The site on this NLI interacting factor-like phosphatase from Planctomycetia posed a mixed chemical problem: a binder had to cover greasy side chains, satisfy the backbone hydrogen bonds of β-strands and accommodate scattered charges. All structures and binding effects here came from modelling, and none should be taken as an experimental result.

Target sequence: MVYLRPYLAEFLEQTSQLFKLALWSSSSPDYVEAIVSQIIPASVSLEFAWSRDRCITRFDPEWQSYYYVKDLRKVKRYGYDLNRTLIVDDTPRKVERNYGNAIYVTPWYGDDRQDNELRRLAAYLPKFCEAPNLRRIEKRNWKNREY

Starting binder: MTRKEKIAPDFYERFMKLLAENPKASVKEKKKIFEKLFRKLAKKYGFAENDQGLMDDLAAGLAFGNGSLLLFN

Co-folded model of the target and the binder:
Amino acid sequence: MVYLRPYLAEFLEQTSQLFKLALWSSSSPDYVEAIVSQIIPASVSLEFAWSRDRCITRFDPEWQSYYYVKDLRKVKRYGYDLNRTLIVDDTPRKVERNYGNAIYVTPWYGDDRQDNELRRLAAYLPKFCEAPNLRRIEKRNWKNREY
Amino acid sequence: MTRKEKIAPDFYERFMKLLAENPKASVKEKKKIFEKLFRKLAKKYGFAENDQGLMDDLAAGLAFGNGSLLLFN
Repeated sequence: MVYLRPYLAEFLEQTSQLFKLALWSSSSPDYVEAIVSQIIPASVSLEFAWSRDRCITRFDPEWQSYYYVKDLRKVKRYGYDLNRTLIVDDTPRKVERNYGNAIYVTPWYGDDRQDNELRRLAAYLPKFCEAPNLRRIEKRNWKNREY
Repeated sequence: MTRKEKIAPDFYERFMKLLAENPKASVKEKKKIFEKLFRKLAKKYGFAENDQGLMDDLAAGLAFGNGSLLLFN
């Protein structure tokens, strides 16, 4: 069962016109493969779809649990320029090593059918097309920057 | 049946009901509801309550929840 965030297909299609896209999930490889088949439009191709095996495992002593971190050095080693790379995620600790590359979206739990987060993000992303180093652009309050 | 095949239908049915009963819940409150429900059902099915991998798999069914999108320009 997969619950699709509103505007997900439109977001992926629109964003693919400006960027090459890849997916990286902390889920198991088999689950990532299944989800990709359900969420990625036929008109969109991914550079890669990575799963948990490429994440770094960290322990949270407060919650007595592990979590998975996506370290963009692995993306750089795969041949991508981190000055021209963005990572969109809803969980800061999963991308804590690369805060300058990260854009954060509000987590979505399958219930808000009026959610417009991805539509707003699609409207914001074109700002990055002309900049030589995306890591120098302030991204933390992106939703509040257009008045 | 895999562990996620056993737990996922029950989890999503209960989770969506809990969210419908709490329509004003904040994002933080929804996260707590998700985590508390996961621990309850993990216990019911005899699975580890701290199984982050299983929890991440369930979160991935809420598309874009635990996945990152990488954009290259």

The 73-residue minibinder began with three helices against the target's loops, followed by a loop and a strand running between target strands. Each step swapped binder residues in the incumbent, the best design so far.

## Step 1: L19R/L62A

In the binder, L19 lay against target D111, and L62 against target Y3 and Y109. The double swap underperformed in silico. R19 still touched D111 but formed no salt bridge, while A62 only grazed target W108, Y109 and G110. Lost aromatic packing was a plausible cost, though neither swap was tested alone.

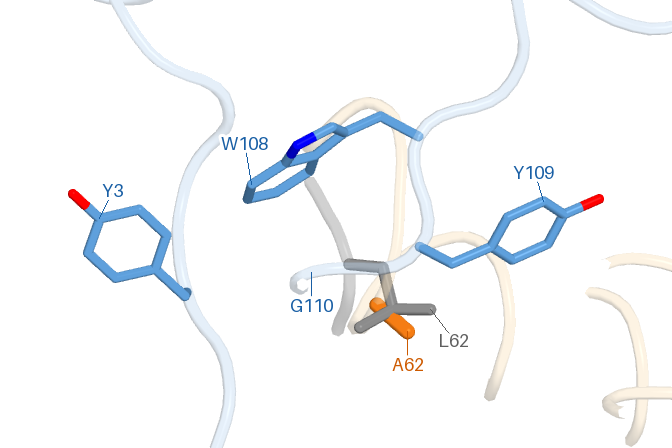
L62A near target Y3, W108, Y109 and G110, with the old side chain gray, the new one orange and target residues blue. Dashes in these pictures mark polar contacts in a single prediction; the text counts only contacts that most of the models share.

## Step 2: D57Q

D57, in helix 3, formed a salt bridge with target R52 and a hydrogen bond to the target's S28 backbone. Predicted affinity was lower with glutamine. Q57 bonded to S28 and target Y31, but neutral contacts apparently could not replace the charge pair.

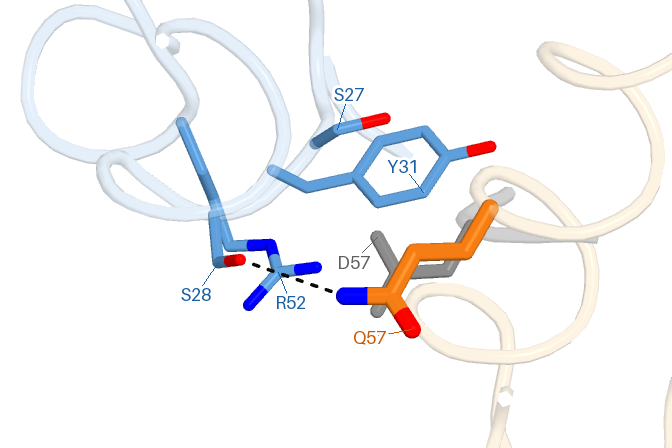
D57Q with target S27, S28, Y31 and R52.

## Step 3: F15Y

This swap added a hydroxyl to F15, which rested on target Y109 from helix 1. The variant was a poorer predicted binder. Y15 kept that packing and binder K4 traded a hydrogen bond from target S28 to Y31, so the contacts offered no clear explanation.

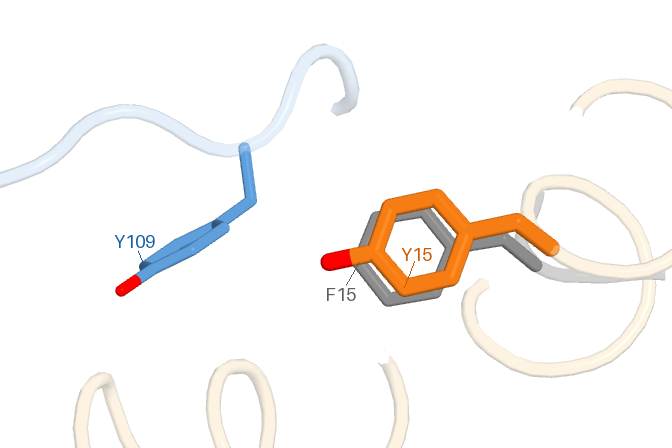
F15Y beside target Y109.

## Step 4: Y12E

Also in helix 1, Y12 covered target M1 and Y3. With glutamate there, the design was expected to be a weaker binder. E12 hardly reached M1, and binder A63 lost its backbone bond to Y3. A carboxylate was probably poor cover for this largely nonpolar patch.

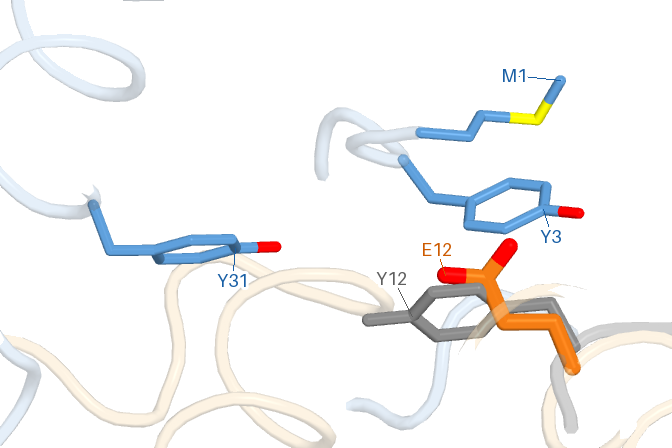
Y12E with target M1, Y3 and Y31.

## Step 5: M55K/L70F

M55, in helix 3, had no lasting target contact, whereas the strand residue L70 nestled against target A22, W24, F48 and I87. The pair outperformed the starting design in silico and became the incumbent. K55 also stayed clear of the target. F70 kept the backbone bond to A22 and gave up F48 while reaching target L72 and V75. The ring may have filled this hydrophobic pocket better, but the two swaps were never separated.

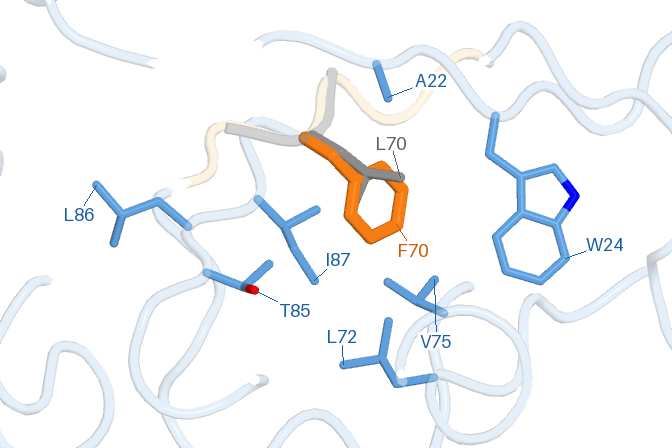
L70F among target A22, W24, L72, V75 and I87.

## Step 6: G53A/S68A

G53 bonded through its backbone to target R52, and the strand's S68 hydrogen-bonded to target K70 and D89. Predicted affinity came out lower. A53 preserved its bond, but A68 merely touched the two charged residues. Leaving them without a hydroxyl partner was the likelier cost, although the added methyl at 53 could have contributed.

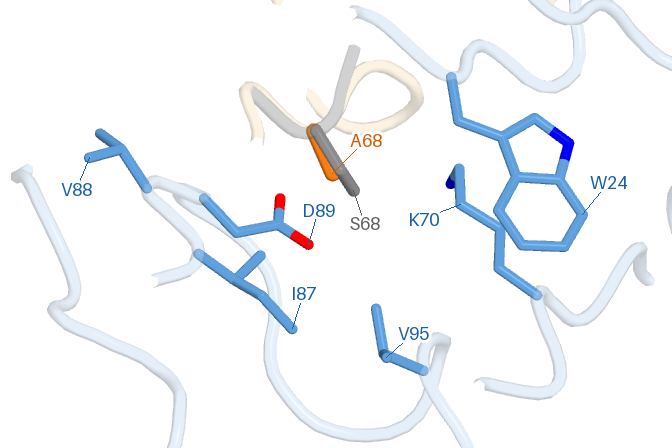
S68A with target W24, K70 and D89.

## Step 7: F15S/G67S

F15 leaned on target Y109, while G67, just before the strand, lightly brushed target L23, W24, S25 and their neighbours. The result was a far poorer predicted binder. S15 lost steady contact, although S67 touched L23 and bonded to S25. Either the missing ring or crowding at the former glycine could have been responsible.

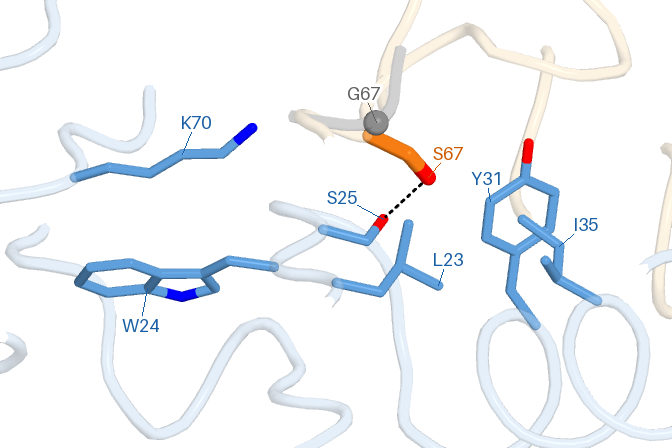
G67S with target L23, W24 and S25.

## Step 8: G61W/F64M

G61, ending helix 3, shared a backbone bond with target Y3, and in the incumbent the loop's F64 only skimmed target I39. This combination underperformed in silico. W61 retained the bond and added contacts with target V2 and Y31, while M64 found no steady partner. The extra contacts did not explain the outcome, though tryptophan may have strained a turn suited to glycine.

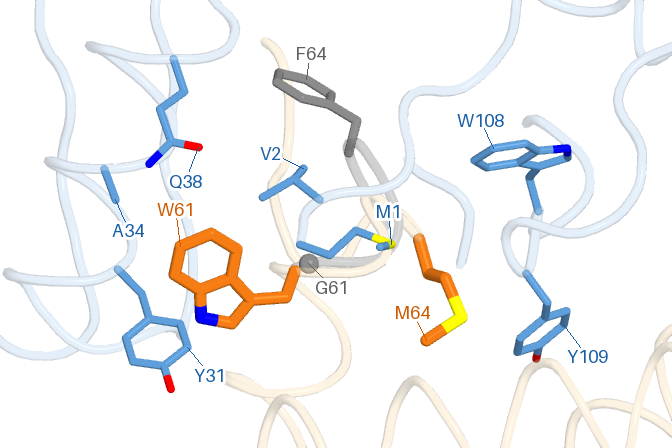
G61W/F64M with target M1, V2, Y31 and Y109.

## Step 9: D56R

From helix 3, D56 hydrogen-bonded to target S26 and, through a backbone bond, to S27. Reversing its charge left predicted affinity far lower. The binder shifted, and R56 ended up against target Y109. The serine-rich loop seemed to suit a short hydrogen-bond acceptor better than a long cation.

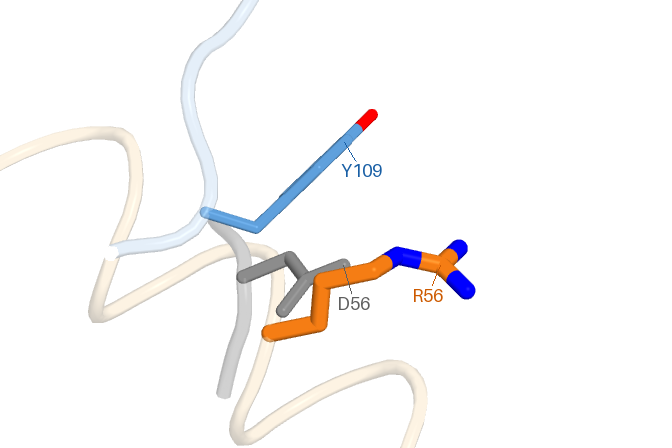
D56R with target Y109.

## Step 10: Y12R/D57R

Y12 sat on target Y3, while D57 contacted target S27, S28 and Y31 and paired with R52. The double arginine variant was expected to be a much weaker binder. It moved on the target, and neither arginine held a contact. Repulsion from R52 and lost aromatic packing were both plausible, given steps 2 and 4.

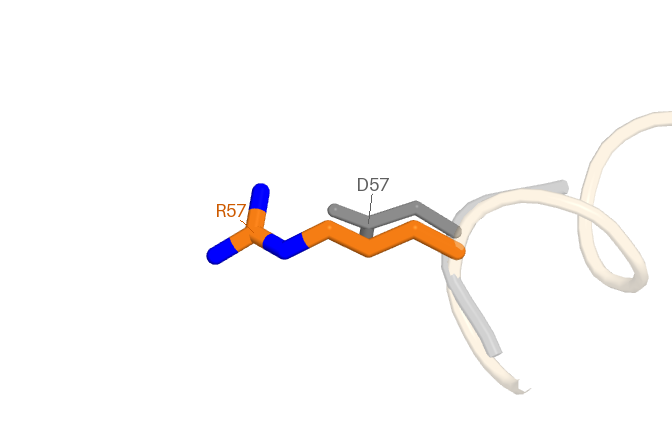
D57R, with no target residue near enough to draw.

## Step 11: K30Q/F34N

In helix 2, K30 lay along target Y109 and formed a salt bridge with target D111, while F34 just reached Y109. These swaps underperformed by a wide margin in silico. Q30 only grazed target V2, and N34 engaged nothing consistently. Losing the charge pair probably mattered, as might replacing a ring that could support the binder's own core.

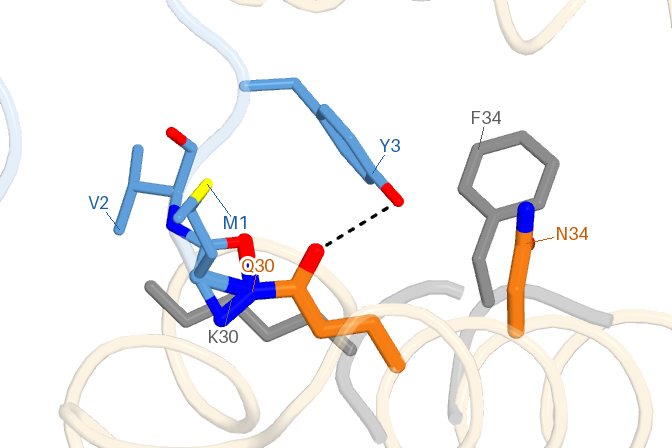
K30Q/F34N with target M1, V2 and Y3.

## Step 12: F64P

Proline replaced F64, the loop residue in marginal contact with target I39. Predicted affinity was far higher, and this design took over as incumbent, carrying M55K/L70F with it. P64 settled against target R5, and binder A63 gained a backbone bond to R5 alongside its bond to Y3. Proline restricts backbone rotation, so it may have held the loop in a shape suited to this pairing, which the flexible methionine of step 8 would not do.

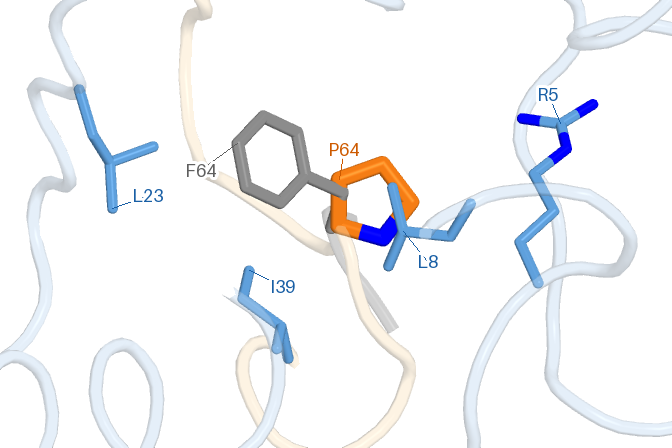
F64P with target R5, L8, L23 and I39.

## Step 13: E35L/F72K

E35, in helix 2, had no regular target partner. F72, near the strand's end, paired with the target's K20 backbone and lay among target A22, F48, V75 and Y80. The variant was a poorer predicted binder. L35 made no steady contact, the binder shifted, and K72 moved to target F19, C129 and the like-charged R84. Vacating the hydrophobic pocket looked the likelier cause.

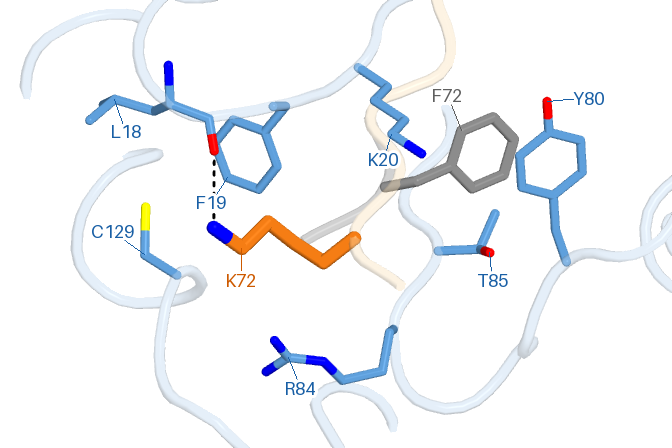
F72K with target F19, Y80, R84 and C129.

## Step 14: G65V

G65, next to the new proline, made only glancing contact with target D90. Valine here underperformed in silico. V65 scarcely touched target L8, and binder A63 lost its backbone bonds to target Y3 and R5. A β-branched residue probably could not adopt the loop shape that glycine allowed.

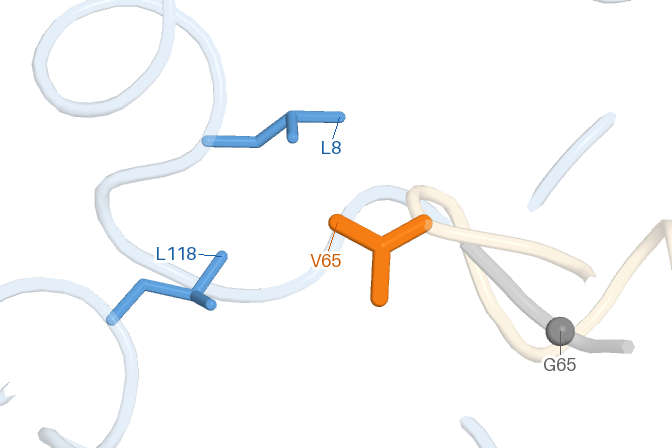
G65V with target L8 and L118.

## Step 15: F72K

Here F72 was swapped alone, removing its ring from the pocket around target F48, V75 and Y80. Predicted affinity was again lower. The binder shifted, with K72 beside target R84 and C129 and the backbone pairing with target K20 gone. F72K thus needed no help from E35L to do harm, probably because a charged side chain did not suit the pocket.

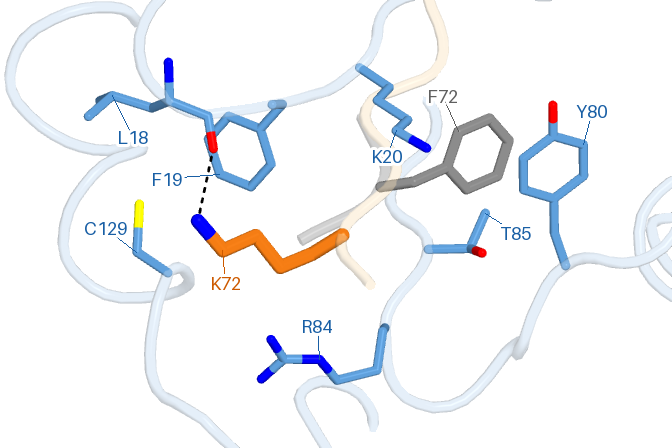
F72K with target K20, Y80, R84 and C129.

## Step 16: G65V/S68V

G65 passed lightly by target D90, while S68 bonded to target K70, D89 and the W24 backbone. This design was expected to be a weaker binder. V68 lost those bonds and paired with the target's V88 backbone instead, and V65 brushed target L23, I35 and I40. Since G65V had already underperformed alone, the share due to S68V remained unclear.

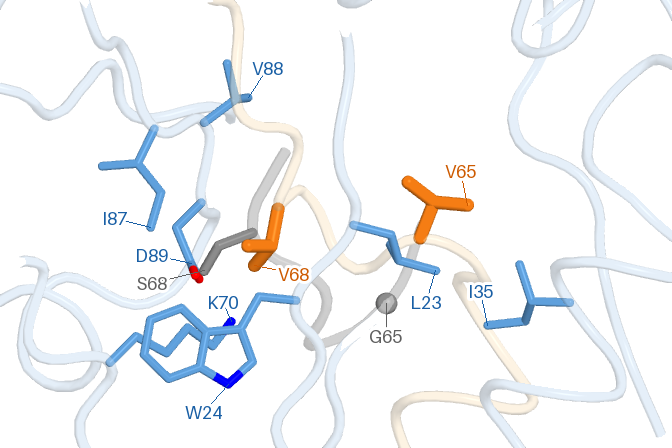
G65V/S68V with target L23, W24, K70, V88 and D89.

## Step 17: K30V

K30 packed against target Y109 and D111 and paired its charge with the latter. Valine made a much poorer predicted binder. V30 had no lasting contact, the binder moved, and helix 1 lost packing on target Y3, Y109 and G110. As step 11 had suggested, lysine's reach and charge seemed to anchor the helices.

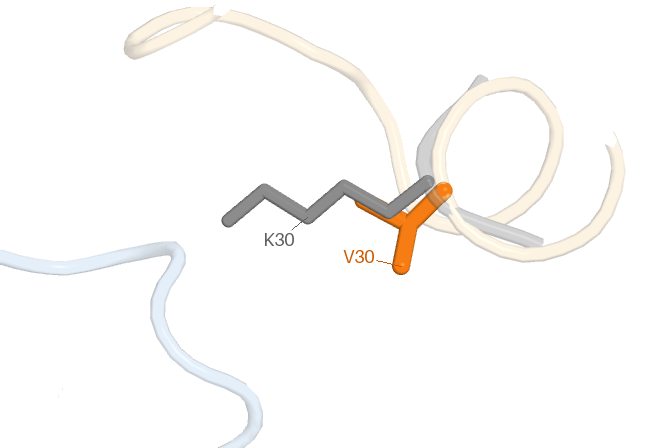
K30V, with no target residue in drawing range.

## Step 18: S68H

Histidine replaced S68, whose hydroxyl linked target K70 and D89. Predicted affinity was far lower. H68 kept bonds to K70 and the target's W24 backbone but lost D89, and binder contacts with target Y3 and Y109 thinned. Together with the alanine and valine variants, this suggested that the position needed both small size and a hydroxyl.

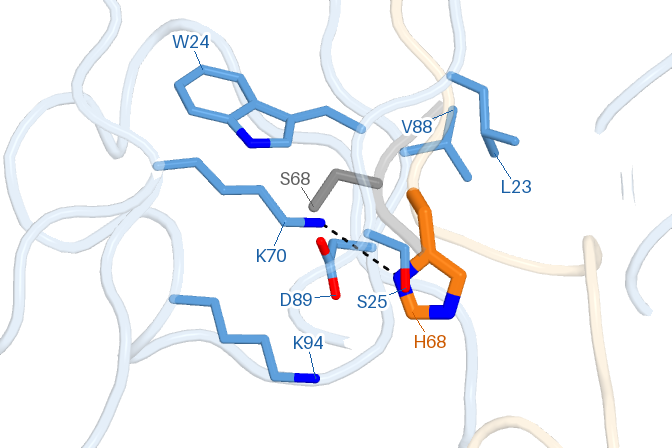
S68H with target W24, S25, K70 and D89.

## Step 19: G61Y

Tyrosine replaced G61, the backbone partner of target Y3. The swap underperformed badly in silico. Y61 lay against target V2 and Y31, but the bond to Y3 disappeared, as did binder Y12's packing on it. Like tryptophan in step 8, a bulky ring probably fitted this turn poorly.

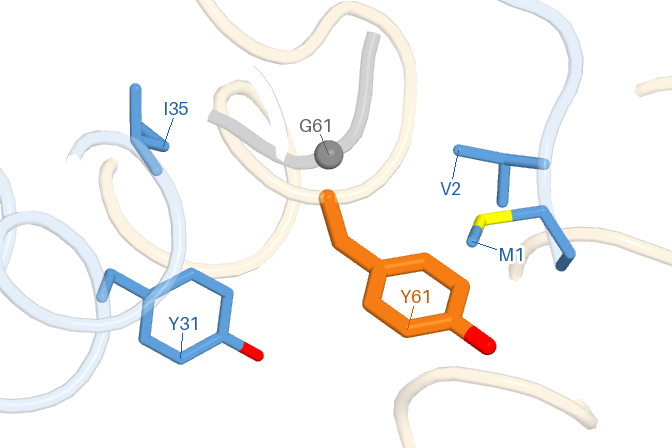
G61Y with target M1, V2, Y31 and I35.

## The final design and the site's preferences

The overall best was the step 12 design, M55K/F64P/L70F. It was a far better predicted binder than the start, with a confidently modelled interface.

Final binder: MTRKEKIAPDFYERFMKLLAENPKASVKEKKKIFEKLFRKLAKKYGFAENDQGLKDDLAAGLAPGNGSLFLFN

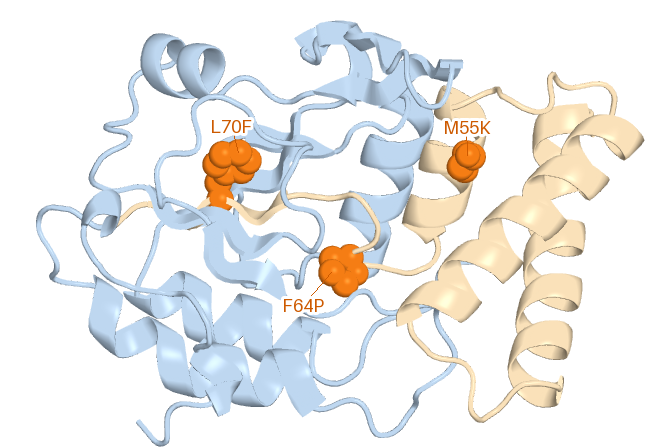
The whole final complex, with the target pale blue, the binder pale orange and side chains differing from the start as orange spheres.

The predictions favored a binder strand that paired with the target's backbone and buried hydrophobic side chains from 69 to 72, with phenylalanine at 72 and at 70, the latter tested only alongside M55K. Binder position 68 suited a small hydroxyl between target K70 and D89. In the preceding loop, proline at 64 gave the clearest gain, with glycine preferred at 61 and 65, and possibly 67.

On the binder's helices, the models favored a long cation at 30 for target D111, aspartate at 56 for the target's serine loop, and aspartate at 57 for target R52. Binder Y12, F15 and probably L62 supplied the nonpolar cover for target Y3 and Y109. The predictions argued against neutralizing or reversing those charges, putting polar groups on the hydrophobic contacts, and adding bulk at the glycines or S68, even where it created new contacts.